How does a small helical protein grip a site made mostly of loops, where greasy and charged groups sit side by side? That is the problem posed by a DUF6970 domain-containing protein from Bacteroidota, whose site mixes aromatic rings and cysteines with a histidine, an aspartate and a lysine. Every structure and binding outcome here is a computational prediction, and none comes from an assay.

The target sequence, possibly one domain of the protein: MAALPKCIKNKIDSFKLKEAHERPQKVTEFTYNGKKVYYITMPCCDFYNEVYDENCNYLGAPDGGFTGKGDGKLPDFAKLATNEKVVWQPSK

The starting minibinder, 89 residues long: MEEVLRLIEELAERYISAKGISEEDLERISREVSLEELKELREELEPRAIRMMESGDVDAEGRKLIEVVRFLKRIIWIIAERRRREAAQ

The two are predicted to dock like this:
């Protein structure tokens, strides 16, 4: 596994500060449009599962949210994202 | 059923205004409503809440319904998670 971008590592370090139901459950790296991107799995509810690039620019949420359909900015993510690799999960 | 809805509507309003749910409110819900009743209420209300969210033309009653369902989703998760932790102890 390649080292995580600093900004992604910083986001991960802040997860523990959130309430349990708001605390990300997993960060998964994919290849999307030829670049590495980072998908953040939320535990439940109405939270978007957000995707960020290597510079922590927000790309969109392919799913999650109140309806489960994401924010509409990445409609092709499920089809085009490849090379799924879990890069972070909380310790049990 | 109707009493459960009234309680949840009351607590959802507090959740929104306080931007969080107090331990007192969670304990009250857990005492007065089963997790199964909460899930049934969410399943009853959620389809309409989703339709209203997707319509884009939402009045005050629709916004209230959406917020009630949002609250239900969150408290169901919190209560279920607490049960899992208690069972593991």
């Amino acid at each position: 596994m390649a080292a995580l971008p600093k900004c992604i590592k910083n986001k991960i370090d802040s997860f523990k500060l959130k309430e349990a139901h708001e605390r990300p459950q997993k960060v998964t790296e994919f290849t999307y449009n030829g670049k590495k991107v980072y998908y953040i799995t939320m535990p439940c509810c109405d939270f978007y599962n957000e995707v960020y690039d290597e510079n922590c620019n927000y790309l969109g949420a392919p799913d999650g949210g109140f309806t489960g359909k994401g924010d509409g900015k990445l409609p092709d993510f499920a089809k085009l994202a490849t090379n799924e690799k879990v890069v972070w999960q909380p310790s049990k | 059923m109707e009493e459960v809805l009234r309680l949840i509507e009351e607590l959802a309003e507090r959740y929104i205004s306080a931007k969080g749910i107090s331990e007192e409110d969670l304990e009250r819900i857990s005492r007065e409503v089963s997790l199964e009743e909460l899930k049934e209420l969410r399943e009853e209300l959620e389809p309409r809440a989703i339709r209203m969210m997707e319509s884009g033309d939402v009045d005050a009653e629709g916004r209230k319904l959406i917020e009630v369902v949002r609250f239900l989703k969150r408290i169901i998760w919190i209560i279920a998670e607490r049960r899992r932790r208690e069972a593991a102890q």

In the starting model, the binder's third helix lies against target Phe66 and Thr67 and forms a salt bridge to target Lys69. Its fourth helix also meets target Phe66, then runs past Pro43 through Phe47 to reach Ala20 and His21. A script chooses the swaps and applies them to the parent sequence, meaning the best design so far.

Q: How would V69L and R74Q change the interaction with the target?

A: They are predicted to weaken it greatly. In the parent, binder Val69 touches target Phe66, while binder Arg74 lies against target His21, Cys45 and Phe47 and pairs with Asp46. The new design cannot be placed reliably. Losing that charge pair is a plausible cause, though the bulkier leucine may contribute.

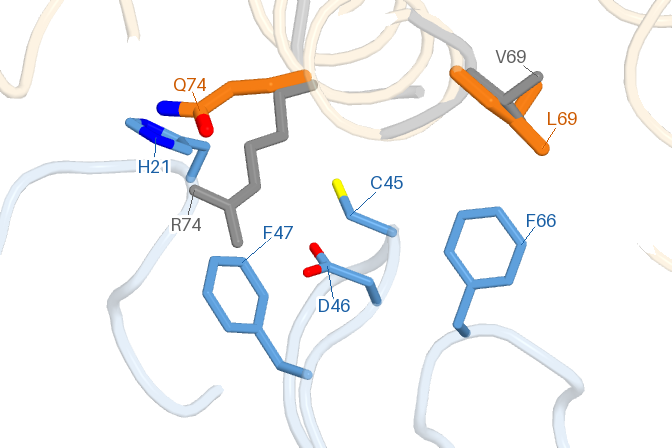
R74Q and V69L overlaid on the parent pose near target His21, Asp46 and Phe66, with old side chains gray, new ones orange and target residues blue. Here and below, any dashes link polar atoms that lie close in one sampled model; only those that persist from model to model count as bonds in the text.

Q: Do M53Y and K73M damage binding to the target?

A: They don't; predicted binding improves, and this becomes the parent sequence. Binder Tyr53 keeps methionine's contacts with target Phe66 and Thr67. Binder Met73 gives up lysine's hydrogen bond to the target Phe66 backbone, but still touches Cys45 and now rests against Asp46 and Phe66, while binder Arg70 loses touch with that phenylalanine. Better nonpolar packing may explain the gain, but neither swap can claim it alone.

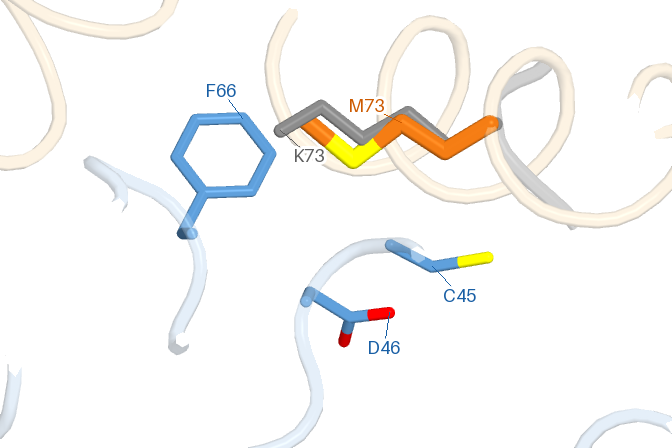
K73M beside target Cys45, Asp46 and Phe66.

Q: What is the verdict on E54N with I66V: a help, a hindrance or neither?

A: A major hindrance in the prediction, so the parent stays. Binder Glu54 ordinarily touches target Thr67 and pairs with target Lys69, and binder Ile66 meets target Phe66. Asparagine removes the charge and valine shortens the nonpolar side chain. Either could explain why no convincing bound arrangement emerges.

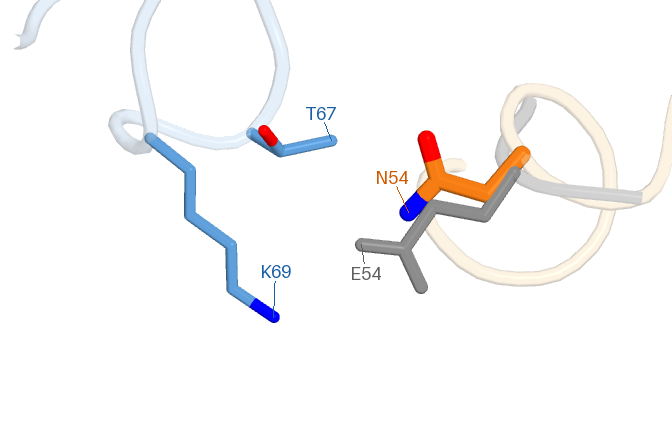
E54N overlaid on the parent pose beside target Thr67 and Lys69.

Q: Do Y15F and R74Q improve complementarity at the interface?

A: No, modelled binding worsens sharply, and the binder's position becomes uncertain. Binder Tyr15 only grazes target His21, whereas binder Arg74 supplies packing and a salt bridge to target Asp46. R74Q has now fared badly with different partners, which casts suspicion on it without isolating it.

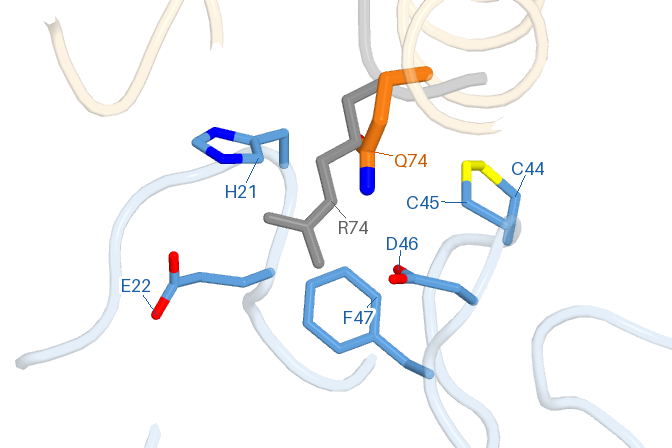
R74Q among target His21, Cys45, Asp46 and Phe47.

Q: True or false: compared with the parent sequence, M73Q and I78L change binding very little.

A: False; computed binding deteriorates, and both are dropped. Binder Gln73 touches target Cys45 and Phe66 and restores the backbone hydrogen bond, but loses methionine's contact with target Asp46. Binder Leu78 fails to keep isoleucine's hold on target His21, while binder Arg70 returns to target Phe66. The recovered interactions apparently do not repay the lost packing.

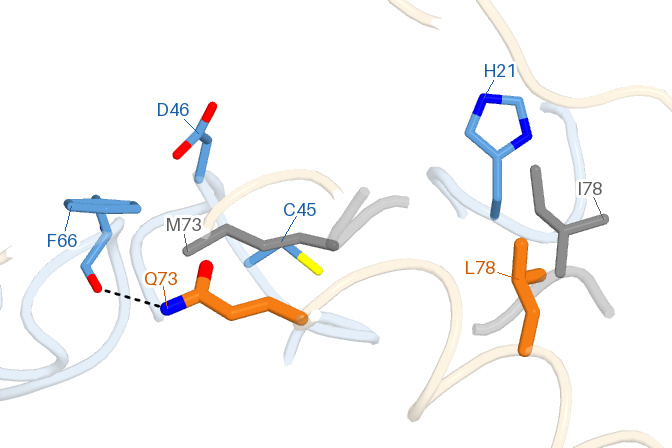
M73Q and I78L with target His21, Cys45, Asp46 and Phe66.

Q: Do I29V and W77Y reduce how well the binder holds onto the target?

A: No, the predicted hold becomes firmer, and both swaps are carried forward. Binder position 29, in the second helix, has no lasting target contact before or after. Binder Tyr77 stays against target His21, Pro43 and Cys44, shedding tryptophan's contact with Ala20 and its hydrogen bond to the Pro43 backbone. A smaller ring seems sufficient here, but the contacts do not explain the improvement.

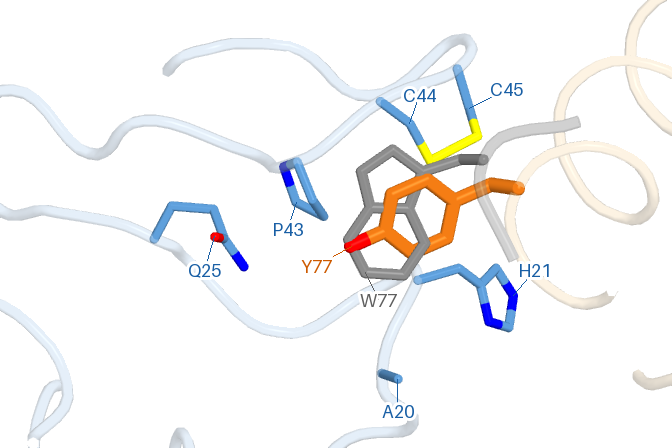
W77Y near target Ala20, His21, Pro43 and Cys44.

Q: What would G20R and M52I do to the interaction?

A: They would be expected to weaken it severely, and the model finds no dependable placement. Neither binder Gly20, in a loop, nor binder Met52, in the third helix, steadily touches the target, so contacts offer no explanation. The binder's own fold may suffer, since glycine allows unusual turns and isoleucine suits helices less well than methionine.

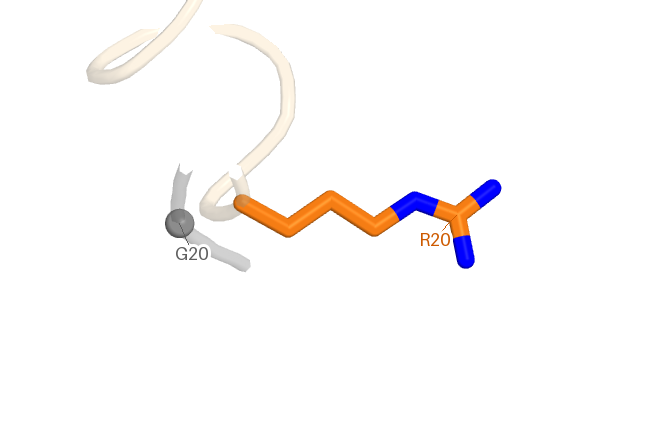
G20R, with no target residue near enough to draw.

Q: Is binding harmed by L26V together with A80K?

A: It is; predicted binding suffers badly, and the parent stands. Binder positions 26 and 80, in the second and fourth helices, make no consistent target contact in either design, yet the binder shifts on the target. An indirect effect on how the helices sit together is possible, but the contacts leave the cause open.

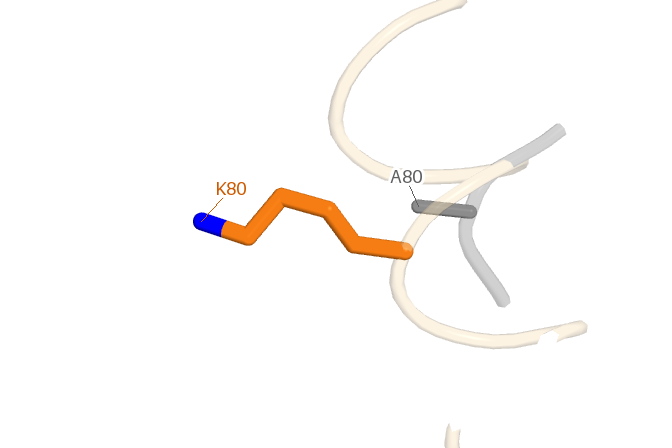
A80K, with no target residue within drawing range.

Q: Are Y15W and R51E a help, a hindrance or neither?

A: A help, by prediction, and both join the parent sequence. Binder Trp15, in the first helix, loses tyrosine's faint brush with target His21, and binder position 51 has no steady contact either way. Elsewhere, binder Arg70 regains target Phe66 and binder Arg74 lets go of target Phe47. The benefit may come from subtle repositioning or altered overall charge, as no direct contact of either swap accounts for it.

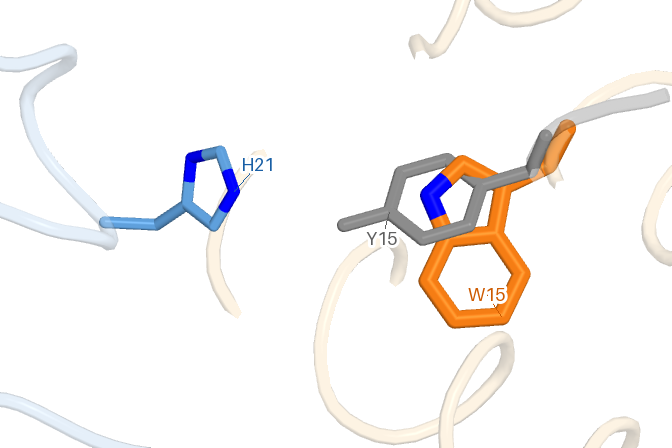
Y15W with target His21.

Q: Do E46D and Y53K make the two surfaces a better match?

A: No, computed binding is far worse, with no trustworthy pose. Binder Glu46 only skims target Phe66, but binder Tyr53 lies against both Phe66 and Thr67. Methionine and tyrosine each fit at position 53, so putting a charge beside the target's ring is the likelier problem.

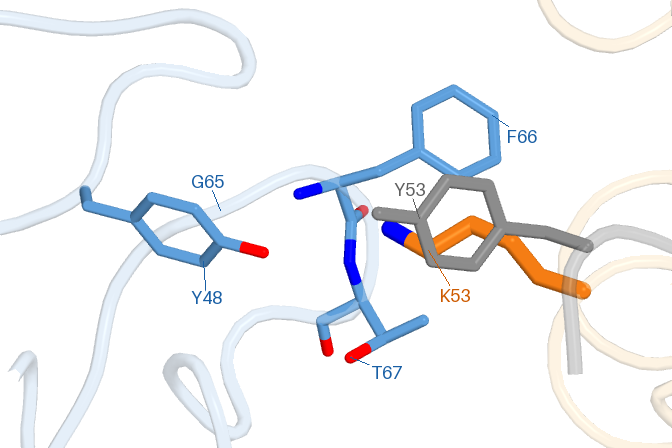
Y53K overlaid on the parent pose near target Tyr48, Gly65, Phe66 and Thr67.

Q: True or false: V69S and M73Y leave binding much as it is in the parent.

A: False; modelled binding deteriorates steeply, and the binder finds no clear seat. Binder Val69 and Met73 both flank target Phe66 in the parent, with the methionine also reaching target Cys45 and Asp46. Serine offers less nonpolar surface, and a rigid tyrosine ring may not fit where a flexible methionine does.

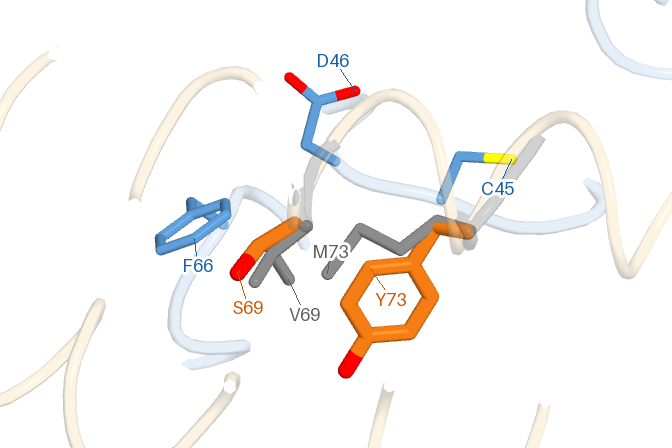
M73Y and V69S overlaid on the parent pose beside target Cys45, Asp46 and Phe66.

Q: Do E46V and I78V loosen the binder's grip?

A: Yes, the predicted grip is reduced, so neither is kept. Binder Val46 loses glutamate's marginal touch on target Phe66, and binder Val78 no longer holds steadily against target His21. Leucine loses that same contact, which suggests that isoleucine's combination of length and branching suits position 78.

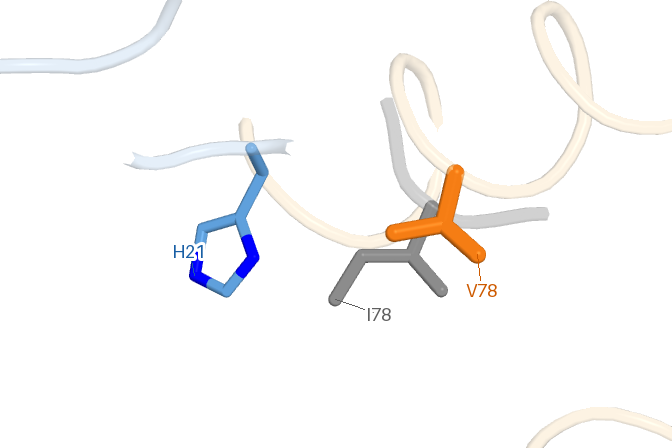
I78V with target His21.

Q: How would I50K and I78K affect the interaction?

A: They would weaken it a great deal, according to the model. Binder Lys50 still touches target Phe66 and Thr67, and binder Lys78 still touches target His21, just as the isoleucines do. Contacts alone therefore miss the cause. A likely cost is partly shielding charged groups from water without giving them an opposite charge to pair with.

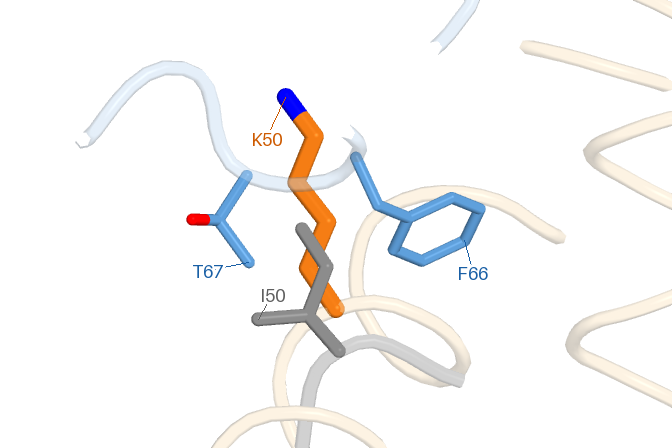
I50K beside target Phe66 and Thr67.

Q: Do R70Y and R74F damage binding?

A: They do; expected binding suffers heavily, and no reliable complex is found. In the parent, both binder arginines form salt bridges to target Asp46, with Arg70 also against target Phe66 and Arg74 against target His21 and Cys45. Aromatic rings can supply packing but no positive charge, which probably leaves the aspartate poorly partnered.

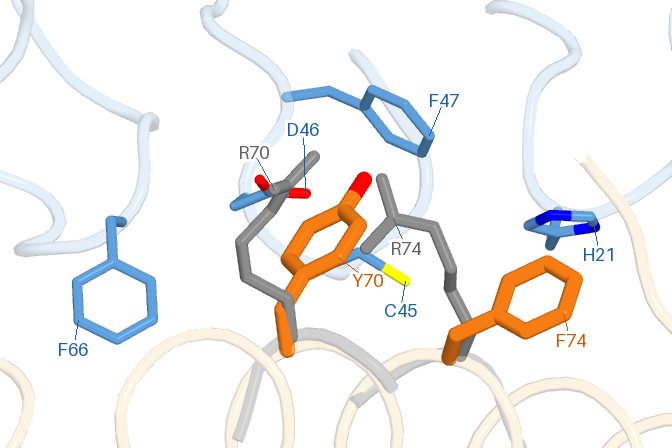
R70Y and R74F overlaid on the parent pose near target His21, Cys45, Asp46 and Phe66.

Q: Help, hindrance or neither: where do I66M and R70H fall?

A: A large predicted hindrance, leaving the pose in doubt. Binder Ile66 and Arg70 both meet target Phe66 in the parent, and the arginine pairs with target Asp46. Histidine is shorter and mostly neutral, so it probably cannot sustain that pairing, while methionine may also alter the fit around the ring.

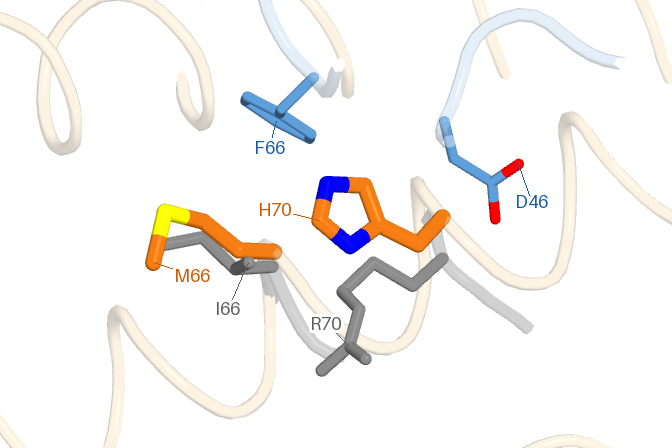
R70H and I66M with target Asp46 and Phe66.

Q: Do I66W and R74I improve the fit to the target?

A: No, computed binding worsens greatly, and the design has no well-defined placement. Tryptophan may crowd target Phe66 where binder Ile66 sits against it. Isoleucine at binder position 74 cannot replace arginine's salt bridge to target Asp46 and may not reach His21 and Cys45.

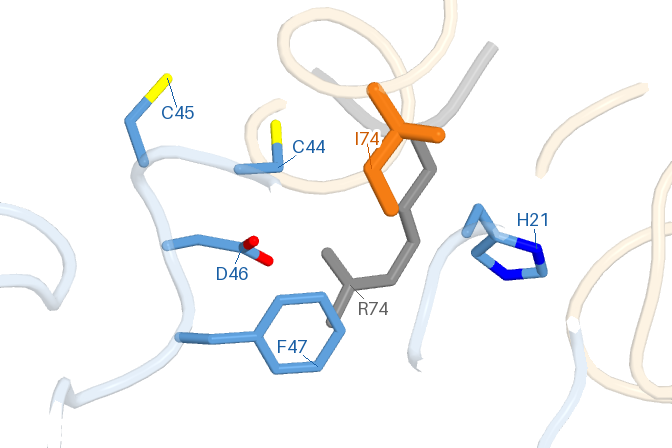
R74I among target His21, Cys44, Cys45, Asp46 and Phe47.

The best design overall carries Y15W, I29V, R51E, M53Y, K73M and W77Y. It is predicted to bind far better than the start, and its interface is modelled with confidence.

Its sequence: MEEVLRLIEELAERWISAKGISEEDLERVSREVSLEELKELREELEPRAIEMYESGDVDAEGRKLIEVVRFLMRIIYIIAERRRREAAQ

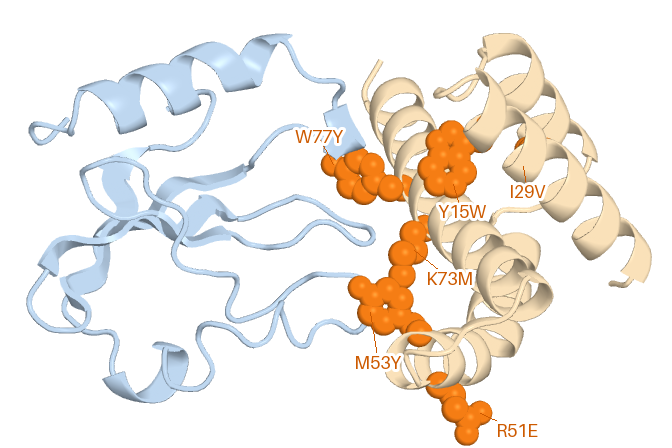
The whole final complex, with the target pale blue, the binder pale orange and side chains that differ from the start as orange spheres.

The predictions favor a largely nonpolar cradle for target Phe66, built from binder Ala49, Ile50, Tyr53, Ile66, Val69 and Met73. Beside it they favor matched charges, with binder Arg70 and Arg74 facing target Asp46 and binder Glu54 facing target Lys69. Farther along, they favor an aromatic ring at binder position 77 against target His21, Pro43 and Cys44, and an isoleucine at binder position 78 against that histidine.

Because the swaps come in pairs, each single-position preference is an inference. Still, the predictions argue against removing those salt bridges, putting lysine at binder positions 50, 53 or 78, or resizing binder Ile66 and Val69. They also caution against treating residues outside the interface as free to change, since swaps there can move modelled binding in either direction.